Student: The target is large ribosomal subunit protein uL29, with this sequence: MALDKIQNLSDGELKTEEAKAAEQLFRLRFQQGLGNNEGVKNIRGLRKDVARIKTLESQRRLGIAKAPTETDAPTTKKKAKKG

The starting nanobody is: QLQLVESGGGLVQAGGSLRLSCTASGSAVLMGWFRQGPGKEREFVAYIILSTDSIYYADSVKGRFTISRDNAKNTLYLQMNSLKSEDTAVYYCAALEGNYSLRLVWGKGTRVTVSS

Predicted structure:
């Protein structure tokens, strides 16, 4: 997940992206434990993605950052929140 | 360091039920159950992604096994129904740590023996 994209995600979308990154990381680490090192180079990127997402979640919970507004006044981001 | 402690294993007759428990000492982003039968590789049974409560089961256990959790006790459960001799294995709890390392951590296992 590119860092510049996570700031536009709603809180629900952040949870979904965290879950996807965590599941991919879990699979790679499990396969690595079985001796399959395919894709192991992606582990560092996935760790960074999870950490970035969790940091943004904390910042929003603490009021340091603000979640994008879904279905608010007329805005151009209507597809992101429904999709 | 995240620690996982399993319990609930034992001897049960085919068709019977058992519930396994796994208590975590810290934060995780994913927890699950794996098993290793005699002479076999460790294989996936079920896992849950803790941020979304999304649950996934191996085909061999769908409809018979149910994962659930108690967040207040930081505990994951595996309810095993309609047990078969093929379910005989050491069952391991696993978790992806919720710290920056995101390491895959394993418990020591709990033995389940299904007799006919």
């Amino acid at each position: 997940m590119a860092l510049d994209k996570i700031q536009n995600l709603s809180d629900g979308e952040l949870k979904t992206e965290e879950a996807k990154a965590a599941e991919q990381l879990f699979r790679l680490r499990f396969q690595q434990g079985l001796g399959n090192n395919e894709g192991v180079k992606n582990i560092r990127g996935l760790r960074k993605d999870v950490a970035r997402i969790k940091t943004l979640e904390s910042q929003r919970r603490l009021g340091i950052a603000k979640a994008p507004t879904e279905t608010d006044a007329p805005t151009t981001k209507k597809k992101a929140k429904k999709g | 360091q995240l620690q996982l402690v399993e319990s609930g294993g034992g001897l049960v007759q085919a068709g019977g039920s058992l519930r396994l428990s796994c208590t975590a000492s810290g934060s995780a982003v994913l927890m699950g159950w794996f098993r290793q039968g005699p002479g076999k590789e460790r294989e996936f049974v079920a896992y849950i992604i803790l941020s979304t409560d999304s649950i996934y089961y191996a085909d061999s256990v769908k409809g018979r096994f149910t994962i659930s959790r108690d967040n207040a006790k930081n505990t994951l459960y595996l309810q095993m129904n309609s047990l078969k001799s093929e379910d005989t294995a050491v069952y391991y709890c696993a978790a992806l740590e919720g710290n920056y390392s995101l390491r895959l951590v394993w418990g020591k296992g709990t033995r389940v023996t299904v007799s006919s």

Every structure and every effect on binding here comes from computation rather than measurement.

Numbering sequentially along each chain, what do the binder swaps Ile49Arg and Tyr100Gln do together?

Tutor: They are predicted to diminish binding sharply. Binder Ile49 rests on target Ala19 and Glu23, and binder Tyr100 has a backbone hydrogen bond to target Arg47. The mutant cannot be placed reliably. Arginine may suit that snug spot poorly, but neither swap can be blamed alone. The starting design remains our reference, the best so far.

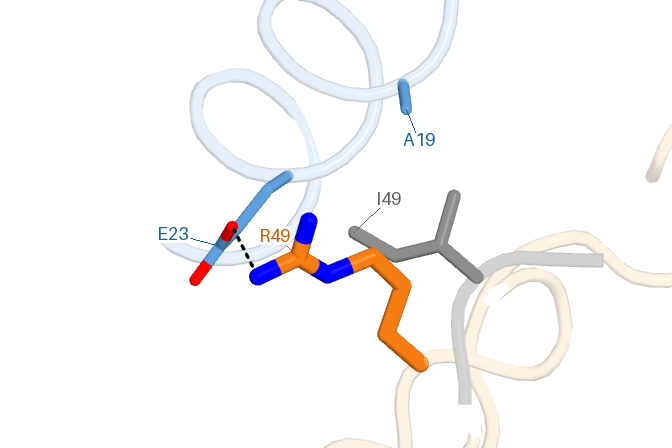
Ile49Arg near target Ala19 and Glu23, with the old side chain gray, the new one orange and target residues blue. The close-ups each come from a single predicted structure, whose polar contacts are dashed; some don't hold up in repeat predictions, and the text doesn't count them.

Student: What about Tyr100His alone?

Tutor: Predicted binding is about the same, so the reference stands. Histidine keeps the backbone hydrogen bond to target Arg47, which presumably does not need tyrosine's side chain.

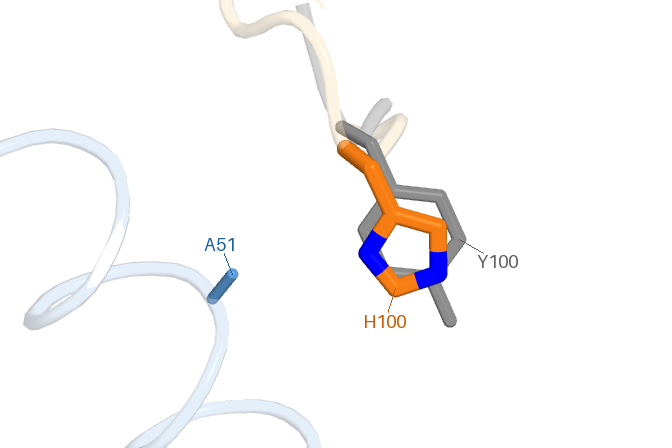
Tyr100His beside target Ala51.

Student: And Tyr100Phe?

Tutor: Again, no real change in binding is predicted, and tyrosine stays. The backbone bond to target Arg47 persists, and the ring's hydroxyl appears dispensable.

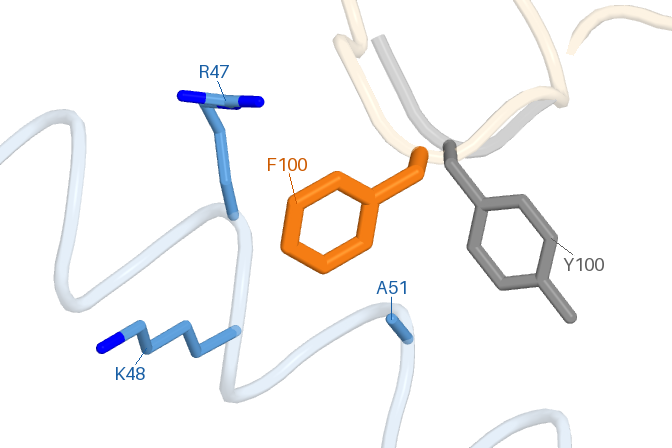
Tyr100Phe with target Arg47, Lys48 and Ala51.

Student: How does the charge reversal Arg103Glu fare?

Tutor: It is predicted to bind about as tightly as the reference and is not kept. Binder Arg103 only grazes target Arg29, whereas glutamate forms a salt bridge with it. Meanwhile, binder Val29 loses contact with target Lys54. These changes may cancel, or the bridge may be worth little.

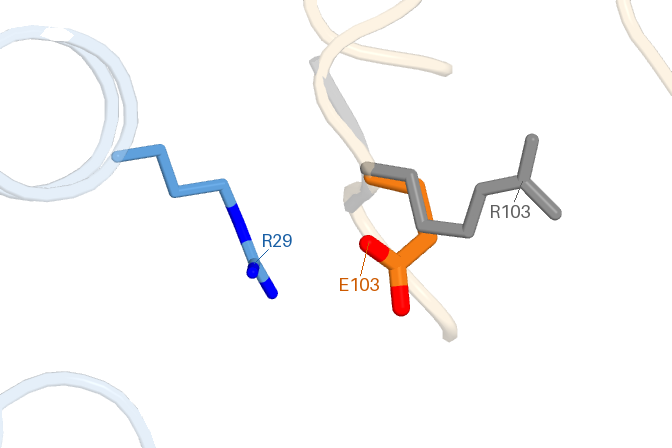
Arg103Glu beside target Arg29.

Student: What happens with Leu102Glu?

Tutor: This mutant is predicted to bind more weakly, so leucine stays. Binder Leu102 nestles against target Leu25, Arg47 and Val50, with a backbone hydrogen bond to target Arg29. The mutant's placement is uncertain, but putting a charge against leucine and valine is probably costly, even with an arginine nearby.

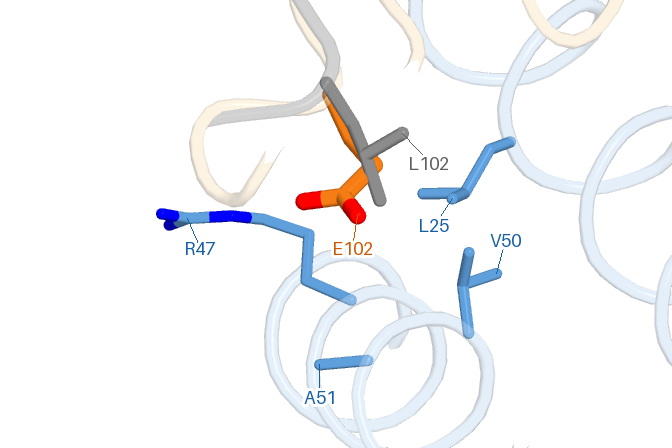
Leu102Glu among target Leu25, Arg47, Val50 and Ala51.

Student: What does Leu104Ile do?

Tutor: It is predicted to diminish binding and is dropped. Binder Leu104 lies against target Phe26, Arg29 and Phe30, while isoleucine yields no dependable arrangement. The two are equal in size, so the position of the branch may matter.

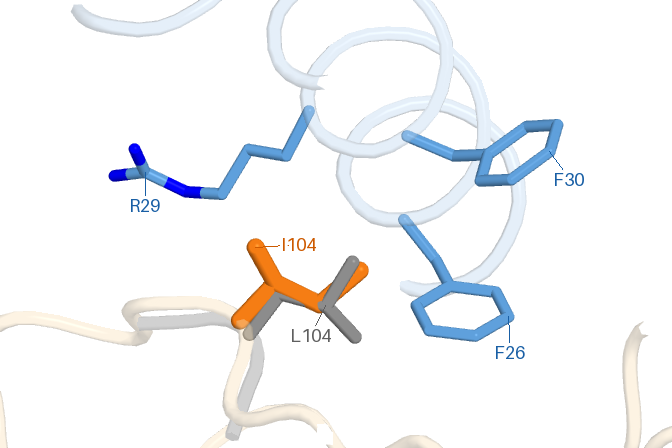
Leu104Ile with target Phe26, Arg29 and Phe30.

Student: And Arg103Ser?

Tutor: Predicted binding hardly moves, and the reference is unchanged. Serine, like arginine, only brushes target Arg29. With positive, negative and neutral residues faring alike, this position seems to contribute little.

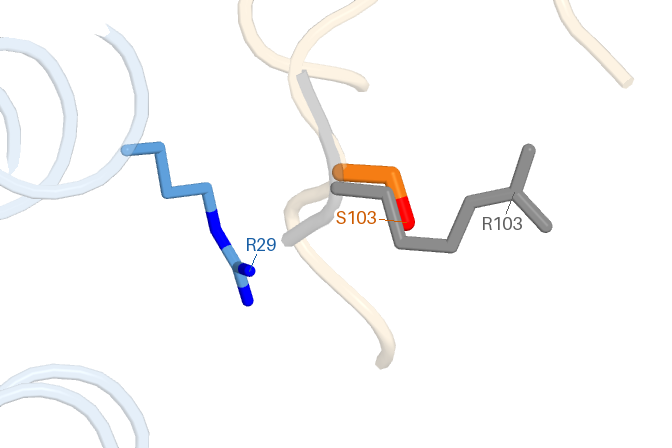
Arg103Ser beside target Arg29.

Student: How about Leu30Met?

Tutor: Weaker binding is predicted, so this swap is set aside. Binder Leu30 leans on target Phe26, and methionine's contacts cannot be assigned with confidence. Its longer, more flexible chain may fit the space less well.

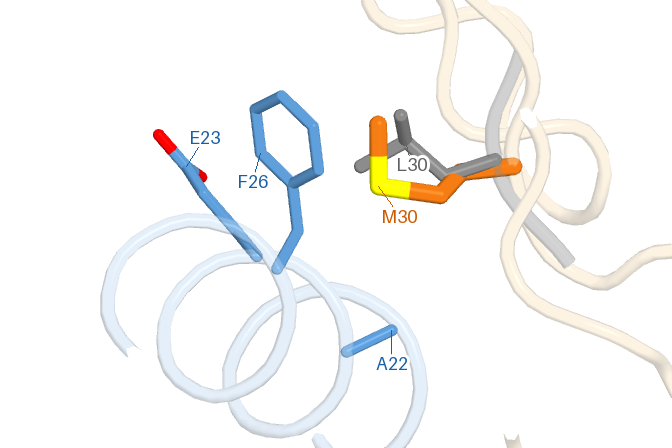
Leu30Met near target Ala22, Glu23 and Phe26.

Student: What comes of pairing Ser51Tyr with Ser101Val?

Tutor: The pair is predicted to diminish binding, and neither is retained. Binder Ser51 skims target Lys15, Glu18 and Ala19, while binder Ser101 has backbone hydrogen bonds to target Arg29 and Arg47. There is no trustworthy model of the mutant complex. Either larger side chain could crowd the interface, but their effects cannot be separated.

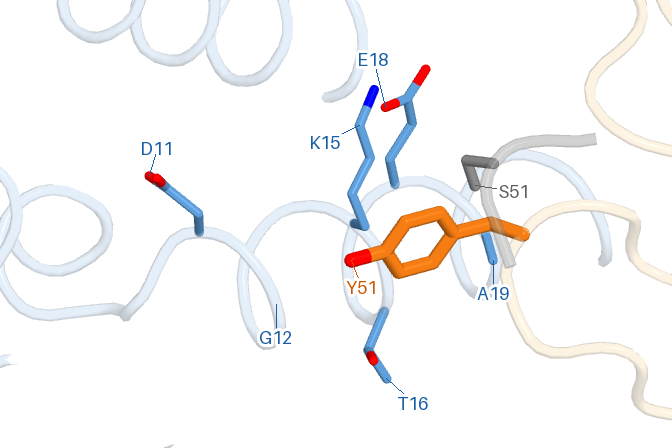
Ser51Tyr with nearby target residues, including Lys15, Glu18 and Ala19.

Student: What about Val29Leu?

Tutor: This swap is predicted to boost binding, and the mutant becomes the reference. Binder Val29 touches target Lys54, and leucine keeps that contact while reaching target Ala22 and Val50. The extra carbon probably lets it cover more of the nonpolar surface of the target's helices.

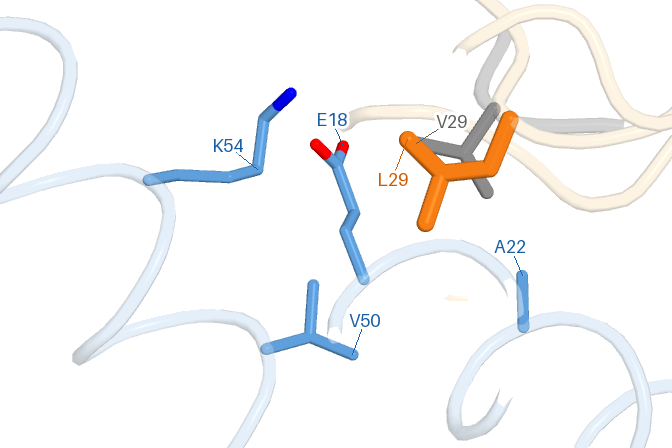
Val29Leu among target Glu18, Ala22, Val50 and Lys54.

Student: On that background, what does Leu104Phe do?

Tutor: The mutant is predicted to bind far more weakly, so leucine remains. Its contacts with target Phe26, Arg29 and Phe30 give way to an uncertain placement. Since isoleucine also falls short here, the site appears to need leucine's shape as well as its oiliness.

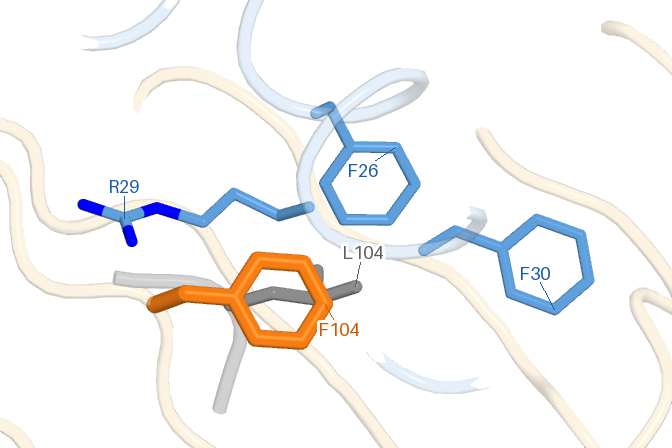
Leu104Phe with target Phe26, Arg29 and Phe30.

Student: And Leu30Val?

Tutor: Tighter binding is predicted, so it joins Val29Leu in the reference. Where leucine meets target Phe26, valine meets both Phe26 and Ala22, although binder Tyr100 loses its backbone bond to target Arg47. A shorter side chain may let the helix settle closer, which would also fit the methionine result.

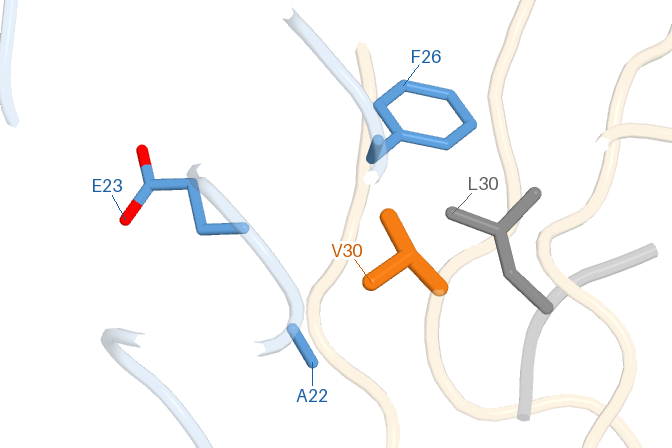
Leu30Val near target Ala22, Glu23 and Phe26.

Student: How do Val30Asn and Gly98Ser fare together?

Tutor: They are predicted to diminish binding greatly and are discarded. Binder Val30 sits against target Ala22 and Phe26, and binder Gly98 scarcely reaches target Lys54. The mutant's contacts are unresolved. A polar amide may be unwelcome on that nonpolar patch, or the loop may need glycine's flexibility, or both.

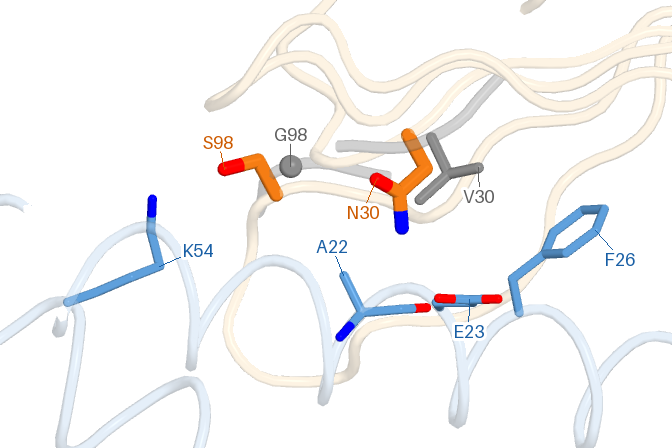
Val30Asn and Gly98Ser with target Ala22, Glu23, Phe26 and Lys54.

Student: What about Ser51Ile with Ser101Ala?

Tutor: This mutant is predicted to bind more tightly, and both swaps enter the reference. Just before the swaps, binder Ser51 contacts target Lys15 and has a backbone hydrogen bond to it. Isoleucine gives up that bond but spreads across target Lys15, Glu18 and Ala19. Binder Ser101 by now has a backbone bond only to target Arg47, while alanine has them to both Arg29 and Arg47. The gain could come from broader packing, a better seated loop, or both.

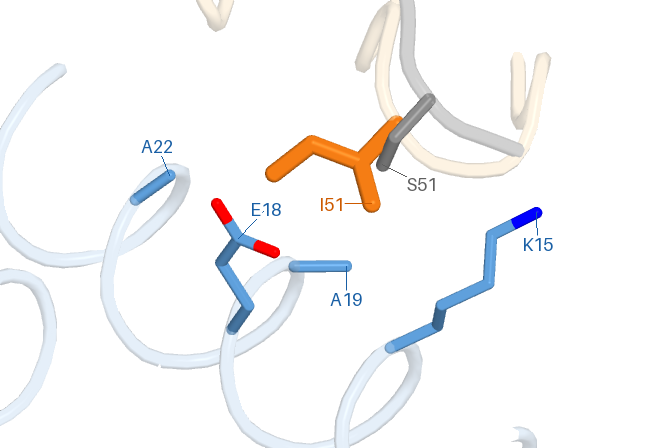
Ser51Ile beside target Lys15, Glu18, Ala19 and Ala22.

Student: What does Thr52Asp change?

Tutor: Very little in predicted binding, so threonine stays. In the reference it lightly touches target Lys15 and Ala19, and aspartate only grazes Ala19. No salt bridge to the lysine appears.

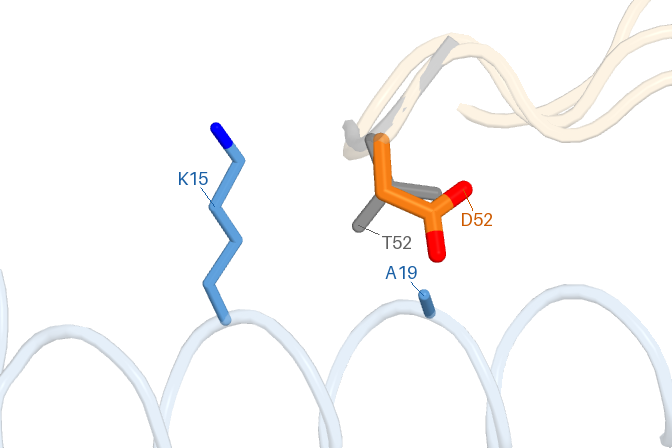
Thr52Asp near target Lys15 and Ala19.

Student: And Leu96Phe?

Tutor: Much weaker binding is predicted, and the reference holds. Binder Leu96 fits against target Ala22, Leu25 and Phe26. Phenylalanine keeps the latter two but loses Ala22, and binder Leu102 comes away from target Leu25. The ring seems to disturb its neighbor's packing as well as its own.

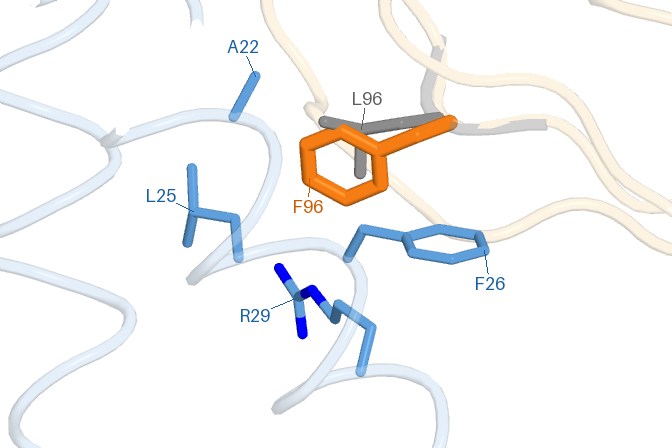
Leu96Phe among target Ala22, Leu25, Phe26 and Arg29.

Student: How does Leu29Phe fare?

Tutor: It is predicted to diminish binding severely, so leucine is kept. In the current reference, binder Leu29 rests only on target Ala22. Phenylalanine adds target Glu18, Val50 and Lys54, and binder Tyr100 gains target Ala51 and Lys54, but binder Ala101 loses its backbone bond to target Arg47. These contacts do not readily explain so large a drop, though the ring may push the neighboring loop out of position.

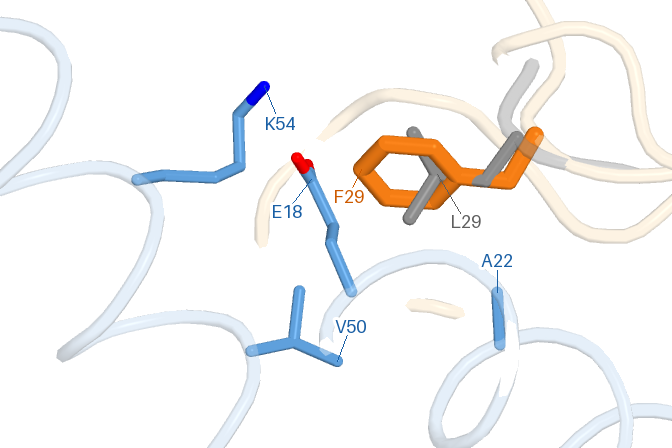
Leu29Phe with target Glu18, Ala22, Val50 and Lys54.

Student: What about Ala94Phe?

Tutor: That mutant is predicted to bind far more weakly and is not adopted. Both side chains touch target Phe26, but with the ring present, binder Phe34 loses target Phe26 and binder Trp106 loses target Phe30. Binder Arg42 gains a contact with target Leu34. The added bulk probably wedges the aromatic cluster apart.

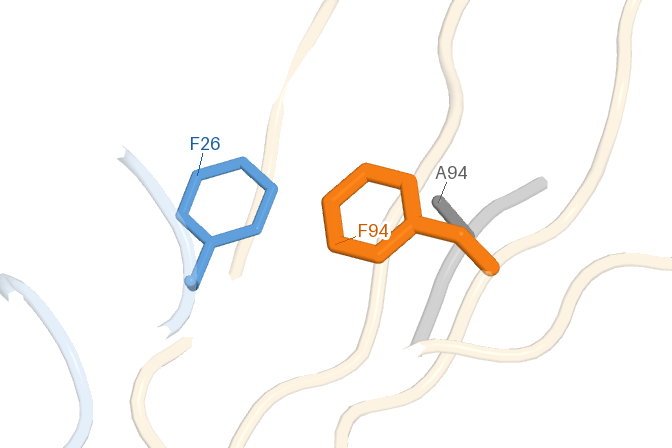
Ala94Phe beside target Phe26.

Student: Which design comes out best overall?

Tutor: The one carrying Val29Leu, Leu30Val, Ser51Ile and Ser101Ala. It is predicted to bind far more tightly than the start, with moderate confidence in its modelled interface. Its sequence is: QLQLVESGGGLVQAGGSLRLSCTASGSALVMGWFRQGPGKEREFVAYIILITDSIYYADSVKGRFTISRDNAKNTLYLQMNSLKSEDTAVYYCAALEGNYALRLVWGKGTRVTVSS

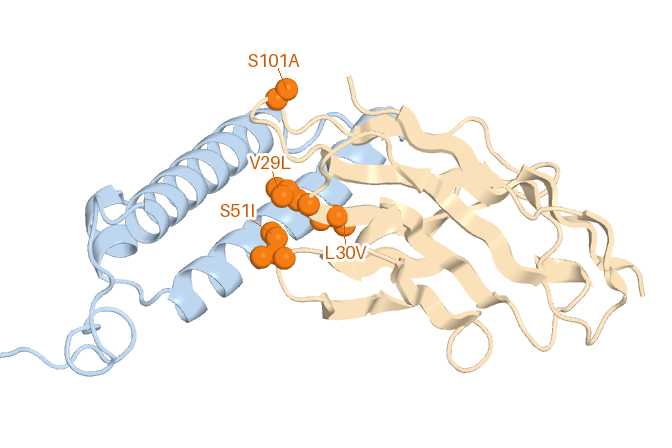
The whole final complex, with the target pale blue, the binder pale orange and the side chains that differ from the start as orange spheres.

Student: So what does this target want from a binder?

Tutor: The predictions favor closely fitted nonpolar side chains over the helical surface around target Ala22, Leu25, Phe26 and Phe30. Binder Leu96, Leu102 and Leu104 cover that patch alongside the rings of binder Phe34 and Trp106, with a small alanine at 94 apparently leaving them room. Among the residues compared, leucine does best at binder position 29 and compact valine at 30.

Further along the helix, binder Ile49 and Ile51 flank target Ala19, and binder Tyr47 hydrogen bonds to target Glu23 and Arg27. Binder residues 100 to 102 hold target Arg29 and Arg47 through backbone hydrogen bonds. Binder Ile51 and Ala101 are favored as a pair, with their separate shares unknown. Binder positions 52 and 103 tolerate the polar swaps tried, and 100 accepts other aromatic rings.

The predictions disfavor phenylalanine at binder positions 29, 94, 96 and 104, a negative charge at 102, methionine at 30 and isoleucine at 104. On this surface, they reward matching shape over added bulk or extra contacts.